User: How can a nanobody cover a surface where greasy side chains lie beside polar groups and strand backbone, which need hydrogen-bond partners once water is displaced? My target is a fertility inhibition FinO-like protein from Acaryochloris, possibly one domain of it.

Target: MATAANIQITCKISEIPKSKIVNGLVEFYLTENNQAVIVRVKPKQFKKLTDHQFEYWAASIVGKLGPVNARGFELLNPGIQVYPRKPKAGEAPNPSSNQTNPPSTGKKNLTEGVHFG

Starting nanobody: QVQLQESGGGLVQAGDSLRLSCAASGRTSSIVWMGWFRQAPGKEREFVAGIYVADGSTHYADFVKGRFTISRDNVKNTVYLQMNSLKPEDTAVYYCAALALIVSGGINTLRLYWGQGTQVTVSS

Computed backbone of the complex, before any changes:
Amino acid sequence: MATAANIQITCKISEIPKSKIVNGLVEFYLTENNQAVIVRVKPKQFKKLTDHQFEYWAASIVGKLGPVNARGFELLNPGIQVYPRKPKAGEAPNPSSNQTNPPSTGKKNLTEGVHFG
Amino acid sequence: QVQLQESGGGLVQAGDSLRLSCAASGRTSSIVWMGWFRQAPGKEREFVAGIYVADGSTHYADFVKGRFTISRDNVKNTVYLQMNSLKPEDTAVYYCAALALIVSGGINTLRLYWGQGTQVTVSS
């Protein structure tokens, strides 16, 4: 059976996204302007964002193109990898672990462009 | 840069059929998915049907129940929505959408483009 969408998407983040638990998975949204990528991962995958020791970091979230919705699309089989990056002049270290905030109403926390691809 | 133009909307009676068209122009070779959404007054825009360009596979919202069929003319970069057995609750503005791969500075990005919408009104 040929797959309908065999397109690999890579999203990059440098802040821990606000998330919630849905059916045993950690669900979060990566937004840019009027477009959203829905990510659902096992808790072990999400902990990669909080359990690393890099002072300046980014993460890649990689999956395949999934269902399209009015705001954008969902990633299929997403995985997370965290890596160190070079700081900008004068930049404070990103928060790494135990920085998850309580759920909040409608705030956007994505301040860097989402890389698709 | 993808532009989408819907056509085929109008006023029909319950039980009637209607065929919507959406022609894509611009950087159409970058389109990976096309589809239809609809929005009734006071409601959120909801998915109706979609088609993947690479293999032509289709998918539909549960409420369609076999009444609508999406198809695509690969040569003209046009998608169609054949709507049969229309009901008053199908009344909405129907929007064409396309998801396109955009390359900028060596980085691939997927962008969702929208048409202006076409009104479908189904009277009882």

Model: It has to match both shape and polarity. All structures and binding effects here are computed predictions, not measurements. Numbering runs sequentially along each chain, not by an antibody scheme, and mutations are always in the binder.

Initially, binder Leu99 and Leu110 in CDR3 rest against target Leu65 and Phe73, while framework Phe37 and Trp114 meet target Ala70.

User: What do p.Ser57Asn and p.Leu112Tyr do?

Model: They are predicted to destabilize the complex greatly. Ser57 in CDR2 has no lasting contact, while Leu112 in CDR3 makes a backbone hydrogen bond to target Gln35. The variant has no reliable pose; a bulky tyrosine might disturb that bond.

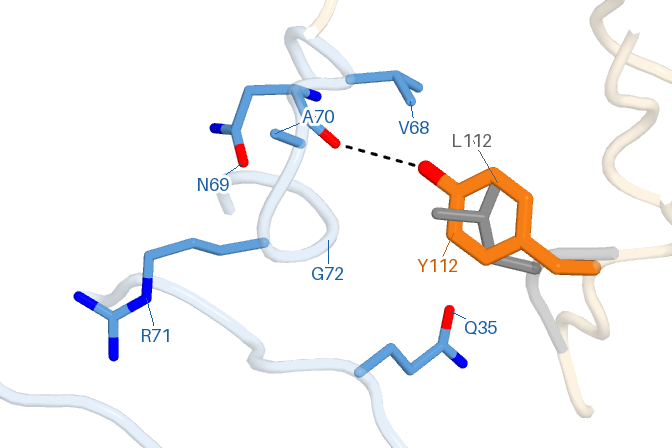
p.Leu112Tyr near target Gln35 and Val68, with the old side chain gray, the new orange and target residues blue. Dashes in these pictures mark polar contacts in a single prediction; the description keeps to bonds found in a majority of the models.

User: And p.Tyr52Trp with p.Leu112Thr?

Model: Predicted binding is sharply reduced. Tyr52 in CDR2 normally lies against target Ala4 and Ala5. The model cannot place this variant confidently, so either the larger ring or the branched threonine could be responsible.

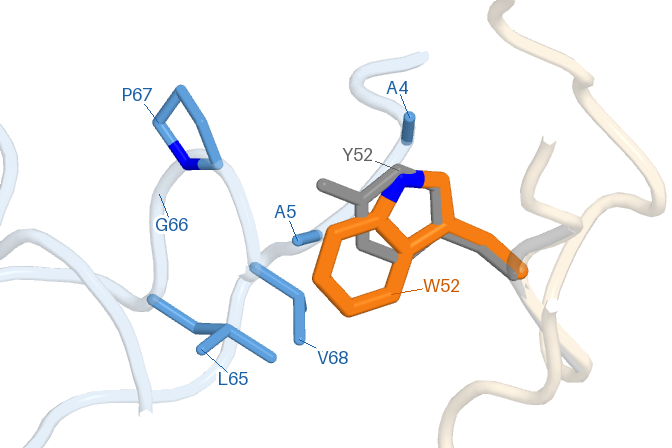
p.Tyr52Trp laid onto the earlier pose, near target Ala4 and Ala5.

User: What about p.Tyr52Val, p.Leu99Ile and p.Asn108Ser?

Model: The modelled interaction gets weaker, and the pose is uncertain. Asn108 in CDR3 has no stable contact to lose, but isoleucine's earlier branch at 99 may fit target Leu65 and Phe73 poorly.

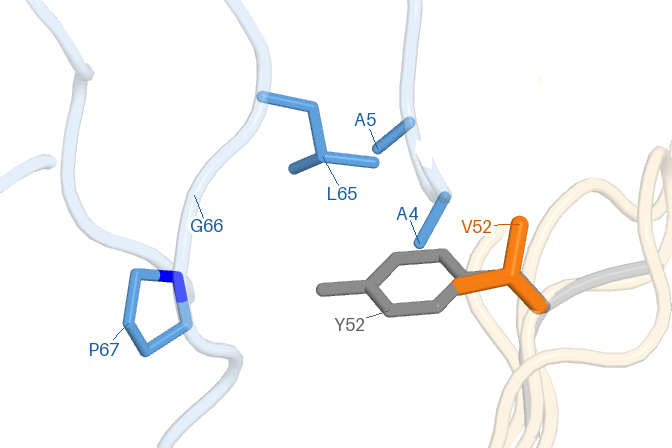
p.Tyr52Val overlaid on the earlier pose, by target Ala4, Ala5 and Leu65.

User: Suppose we combine p.Tyr52Met, p.Ile107Asp and p.Asn108Tyr.

Model: This variant is less likely to bind, by the model. Of the three original residues, only Tyr52 holds a steady contact. With no trustworthy pose, the cause stays open.

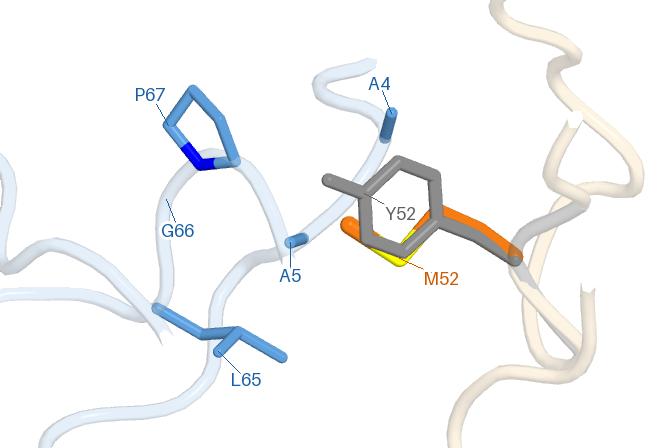
p.Tyr52Met on the earlier pose, beside target Ala4 and Ala5.

User: How do p.Ile107Lys and p.Arg111Lys fare?

Model: Predicted binding is essentially unchanged. Position 107 stays unengaged, and Lys111, also in CDR3, keeps the positive charge and brushes target Asn33 and Gln35, much as arginine brushes Gln35. The starting design remains the running best.

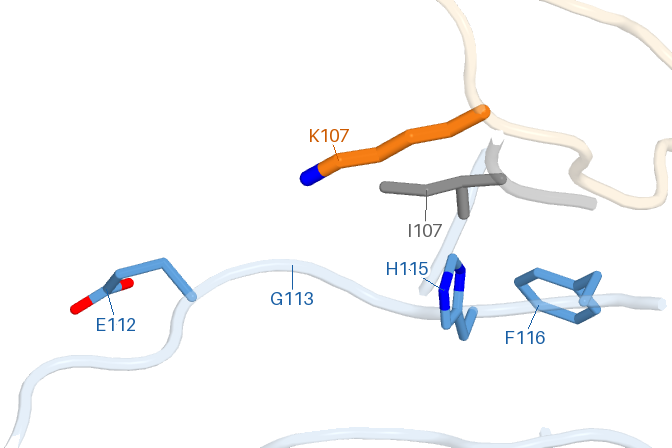
p.Ile107Lys with target Glu112, His115 and Phe116.

User: Next, p.Thr109Asp and p.Arg111Gln?

Model: Predicted binding is improved, making this the running best. Position 109 in CDR3 gives up its contact with target Phe116, and Gln111 grazes target Asn33 and Gln35. Meanwhile, binder Ile107 gains packing against target Leu30, a backbone-to-backbone hydrogen bond with Lys12 and a backbone hydrogen bond to Glu32. CDR3 seems to settle against the strands, though neither mutation can be credited alone.

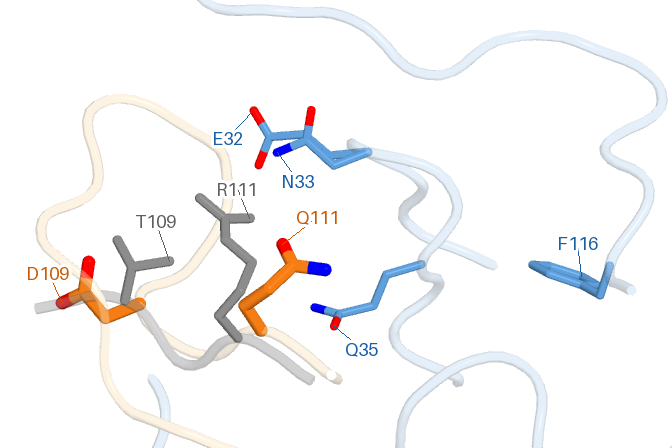
p.Arg111Gln and p.Thr109Asp with target Asn33, Gln35 and Phe116.

User: From there, p.Leu99Ala and p.Asn108Arg?

Model: The modelled interaction gets much weaker, with no dependable pose. Alanine probably cannot reach target Leu65 and Phe73. Binder Asn108 now sits lightly among target Cys11, Val37, Phe73 and their neighbours, where arginine may lack room.

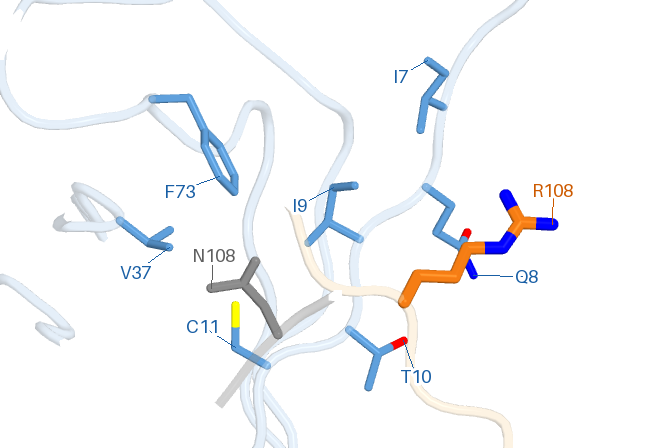
p.Asn108Arg placed on the earlier pose, among target Cys11, Val37 and Phe73.

User: What happens with p.Val32Trp and p.Tyr52Phe?

Model: The pair is predicted to destabilize the complex severely. Val32 in CDR1 touches target Ile7, while Tyr52 now meets target Leu65 and hydrogen-bonds to the Gly66 backbone. No clear pose emerges; tryptophan may crowd Ile7, and phenylalanine lacks tyrosine's hydroxyl.

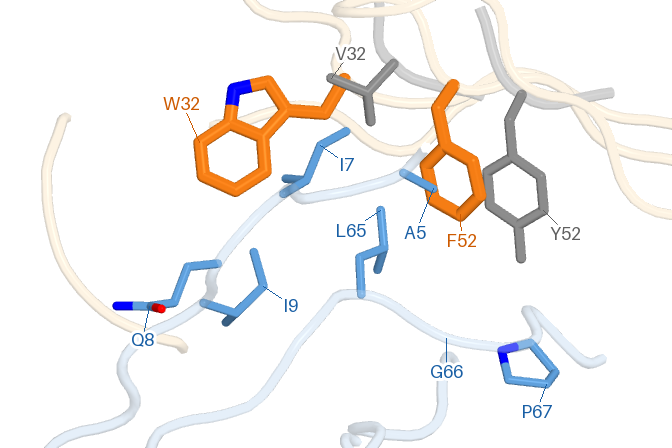
p.Tyr52Phe and p.Val32Trp near target Ile7, Leu65 and Gly66.

User: And p.Tyr52Arg, p.Gly106Ser and p.Asn108Ser?

Model: These are predicted to stabilize the complex greatly, and all carry into the running best. Arg52 trades tyrosine's contacts for a light touch on target Ala5 and Asn6. Ser106 in CDR3 skims target Asn33 as well as Glu32, and Ser108 keeps asparagine's neighbours.

New packing appears elsewhere: binder Trp33 on target Leu65, binder Leu99 on target Val68, and binder Asp109 on target Ile9. A smaller residue at 108 may let the loop sit closer, but p.Asn108Ser also appeared in a weaker variant.

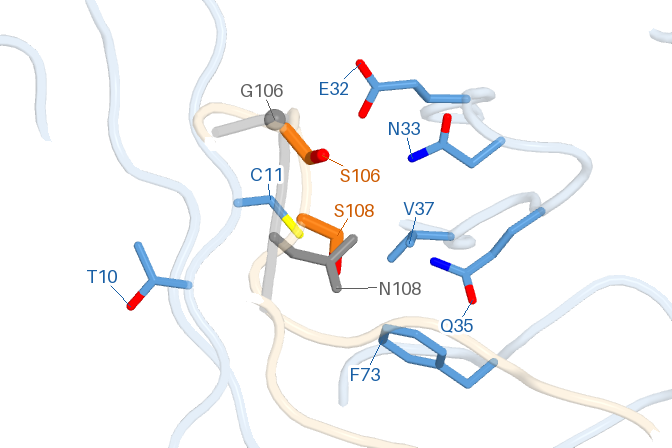
p.Asn108Ser and p.Gly106Ser by target Cys11, Glu32 and Asn33.

User: What of p.Ser108Lys and p.Gln111Arg?

Model: Predicted binding is greatly reduced. The pose shifts, and Lys108 leaves serine's site, only grazing target Leu110. In the running best, Gln111 hydrogen-bonds to target Asn33, including its backbone; arginine loses those bonds. Binder Trp33, Arg45 and Leu99 also lose packing contacts. Long cationic side chains seem a poor fit together here.

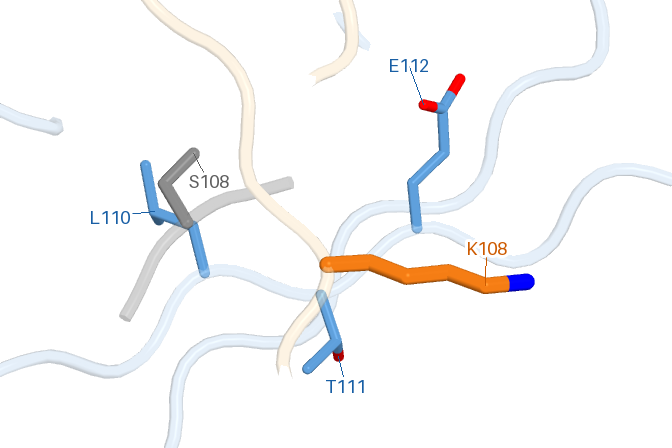
p.Ser108Lys, with the old binder laid onto the new pose, near target Leu110 and Glu112.

User: How about p.Asp55His and p.Leu110Ala?

Model: The modelled interaction gets stronger, so both join the running best. Position 55 in CDR2 loses a faint contact with target Ala4. Ala110 keeps leucine's packing on target Ile9 and Phe73 and its backbone bond to Gln35. Binder Leu112 gains target Val68 and Gly72, while binder Trp33 releases target Leu65 and binder Leu99 releases target Val68. A methyl group apparently suffices at 110.

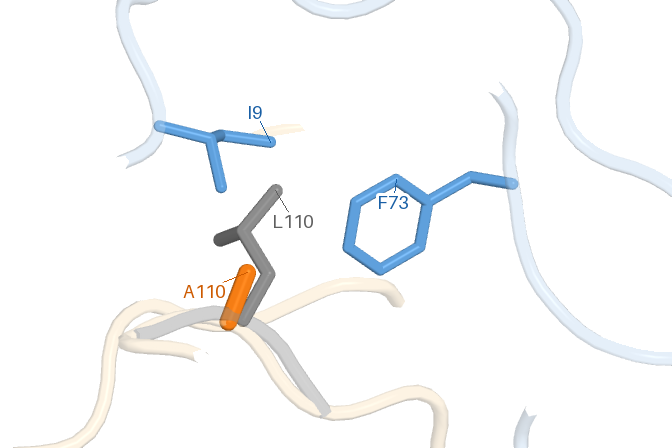
p.Leu110Ala against target Ile9 and Phe73.

User: Then p.His59Leu, p.Leu99Phe and p.Gln111Ser?

Model: By the model, this variant is far less likely to bind, and its placement is unresolved. His59 in CDR2 has no persistent contact. Phenylalanine may overfill the space by target Leu65 and Phe73, and serine may fall short of target Asn33.

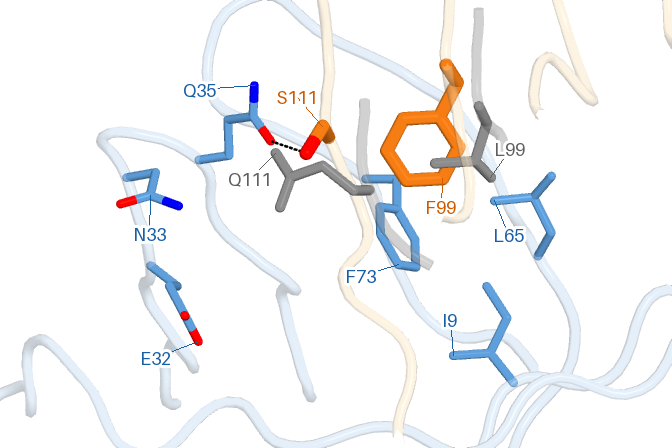
p.Leu99Phe and p.Gln111Ser with target Asn33, Leu65 and Phe73.

User: What follows from p.Ile107Trp and p.Ser108Thr?

Model: Predicted binding is heavily reduced. In a shifted pose, Trp107 lies on target Thr10, Lys12 and Ser60, abandoning isoleucine's bonds and its packing on Leu30 and Glu32. Thr108 takes over the backbone pairing with target Thr10 from binder Asp109, suggesting that the loop slips out of register. Binder Ser106 loses its bond to target Asn33, and a new contact between binder Leu101 and target Ile7 does not compensate.

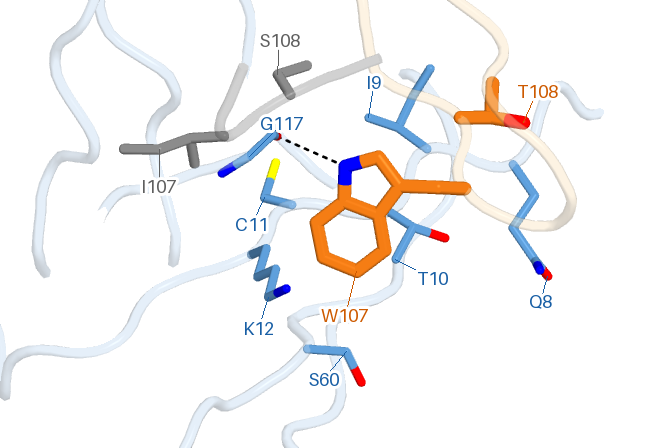
p.Ile107Trp and p.Ser108Thr, with the old binder laid onto the new pose, near target Thr10, Lys12 and Ser60.

User: And p.Ser106Gly with p.Leu112Pro?

Model: The modelled interaction becomes far weaker, leaving no credible pose. Glycine has no hydroxyl to offer target Asn33. Proline lacks a backbone NH, which could cost the bond to target Gln35, and cannot mimic leucine's reach toward Val68.

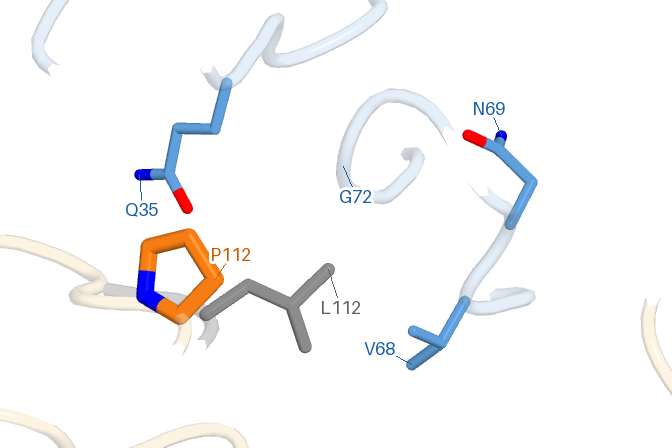
p.Leu112Pro superposed on the earlier pose, near target Gln35, Val68 and Gly72.

User: What about p.Ile107Glu, p.Ser108Tyr and p.Gln111His?

Model: Together they are predicted to destabilize the complex strongly. The pose is unreliable, but glutamate could put a negative charge by target Leu30 and Glu32, tyrosine could crowd serine's site, and histidine could miss the bonds to target Asn33.

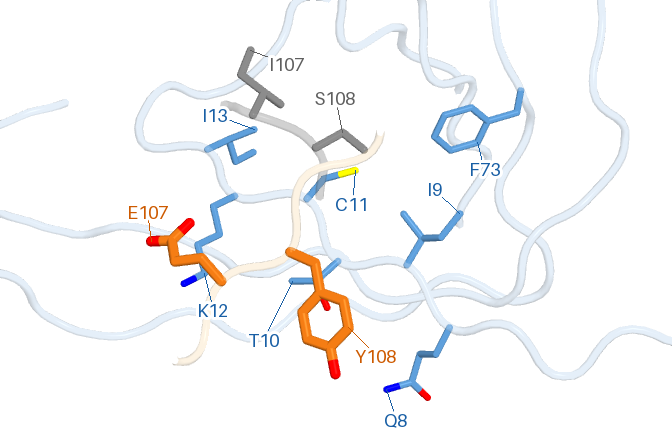
p.Ile107Glu and p.Ser108Tyr on the earlier pose, along target Thr10, Cys11 and Lys12.

User: Consider p.Trp33Arg and p.Ala110Val.

Model: Predicted binding is much reduced, and the model finds no firm placement. Trp33 in CDR1 covers target Val68, an unpromising partner for a charge. Valine's branching might fit poorly by target Ile9 and Phe73, though size alone is unlikely to explain it, since leucine is tolerated earlier.

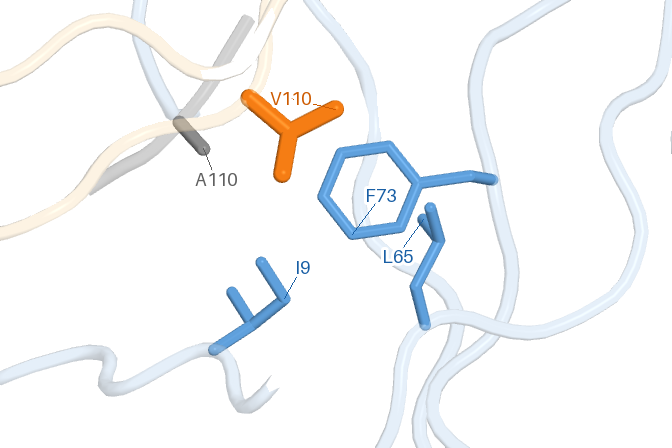
p.Ala110Val beside target Ile9, Leu65 and Phe73.

User: And p.Val32Thr with p.Ile107Ser?

Model: The variant is much less likely to bind, by the model, and has no settled pose. Both mutations add hydroxyls at greasy contacts, plausibly weakening the packing on target Ile7 and Leu30.

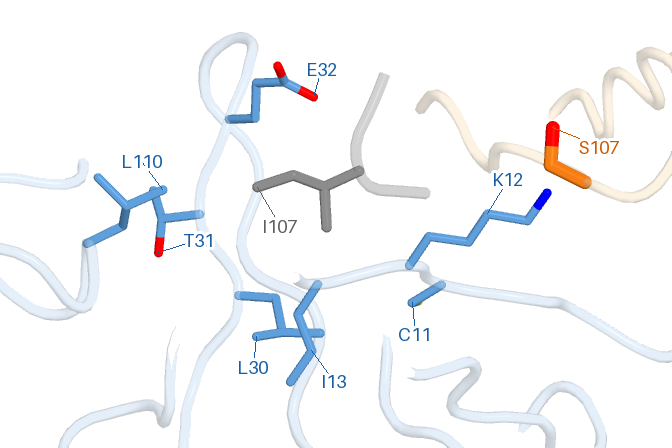
p.Ile107Ser set onto the earlier pose, near target Lys12, Leu30 and Glu32.

User: Which design is best overall, and what does this target want?

Model: The best carries p.Tyr52Arg, p.Asp55His, p.Gly106Ser, p.Asn108Ser, p.Thr109Asp, p.Leu110Ala and p.Arg111Gln. Its modelled interface is confident, and its predicted binding is greatly improved over the start.

Final nanobody: QVQLQESGGGLVQAGDSLRLSCAASGRTSSIVWMGWFRQAPGKEREFVAGIRVAHGSTHYADFVKGRFTISRDNVKNTVYLQMNSLKPEDTAVYYCAALALIVSGSISDAQLYWGQGTQVTVSS

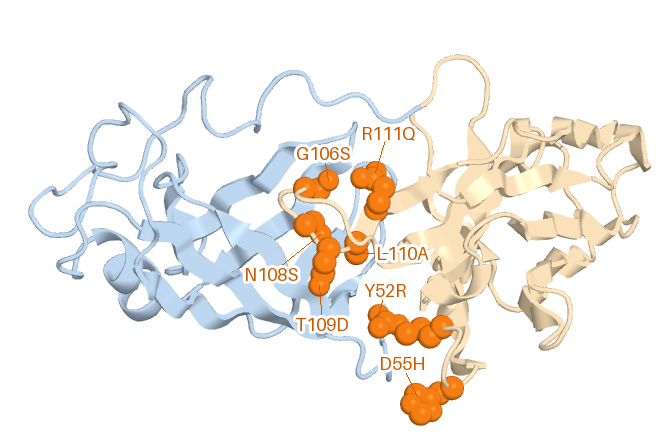
The final complex, with the target pale blue, the binder pale orange and side chains that differ from the start as orange spheres.

Because mutations come in groups, individual preferences are inferences. The predictions favor a CDR3 whose backbone bonds to the target's strands: Ile107 to target Lys12, Asp109 to target Thr10, and Ala110 and Leu112 to target Gln35.

They favor aliphatic binder side chains at 32, 99, 107, 110 and 112, against target Ile7, Leu65, Leu30, Ile9 and Val68 respectively. Binder aromatics Trp33, Phe37 and Trp114 cover the target loop from Val68 to Ala70. Neutral, polar Ser106 and Gln111 hydrogen-bond to target Asn33, and binder Arg52 packs against target Leu65 and bonds to its backbone.

The predictions argue against bulk at binder position 108, reshaping Leu99 or Leu112, and putting polar or oversized groups in place of Val32 or of Ile107 once it engages the target.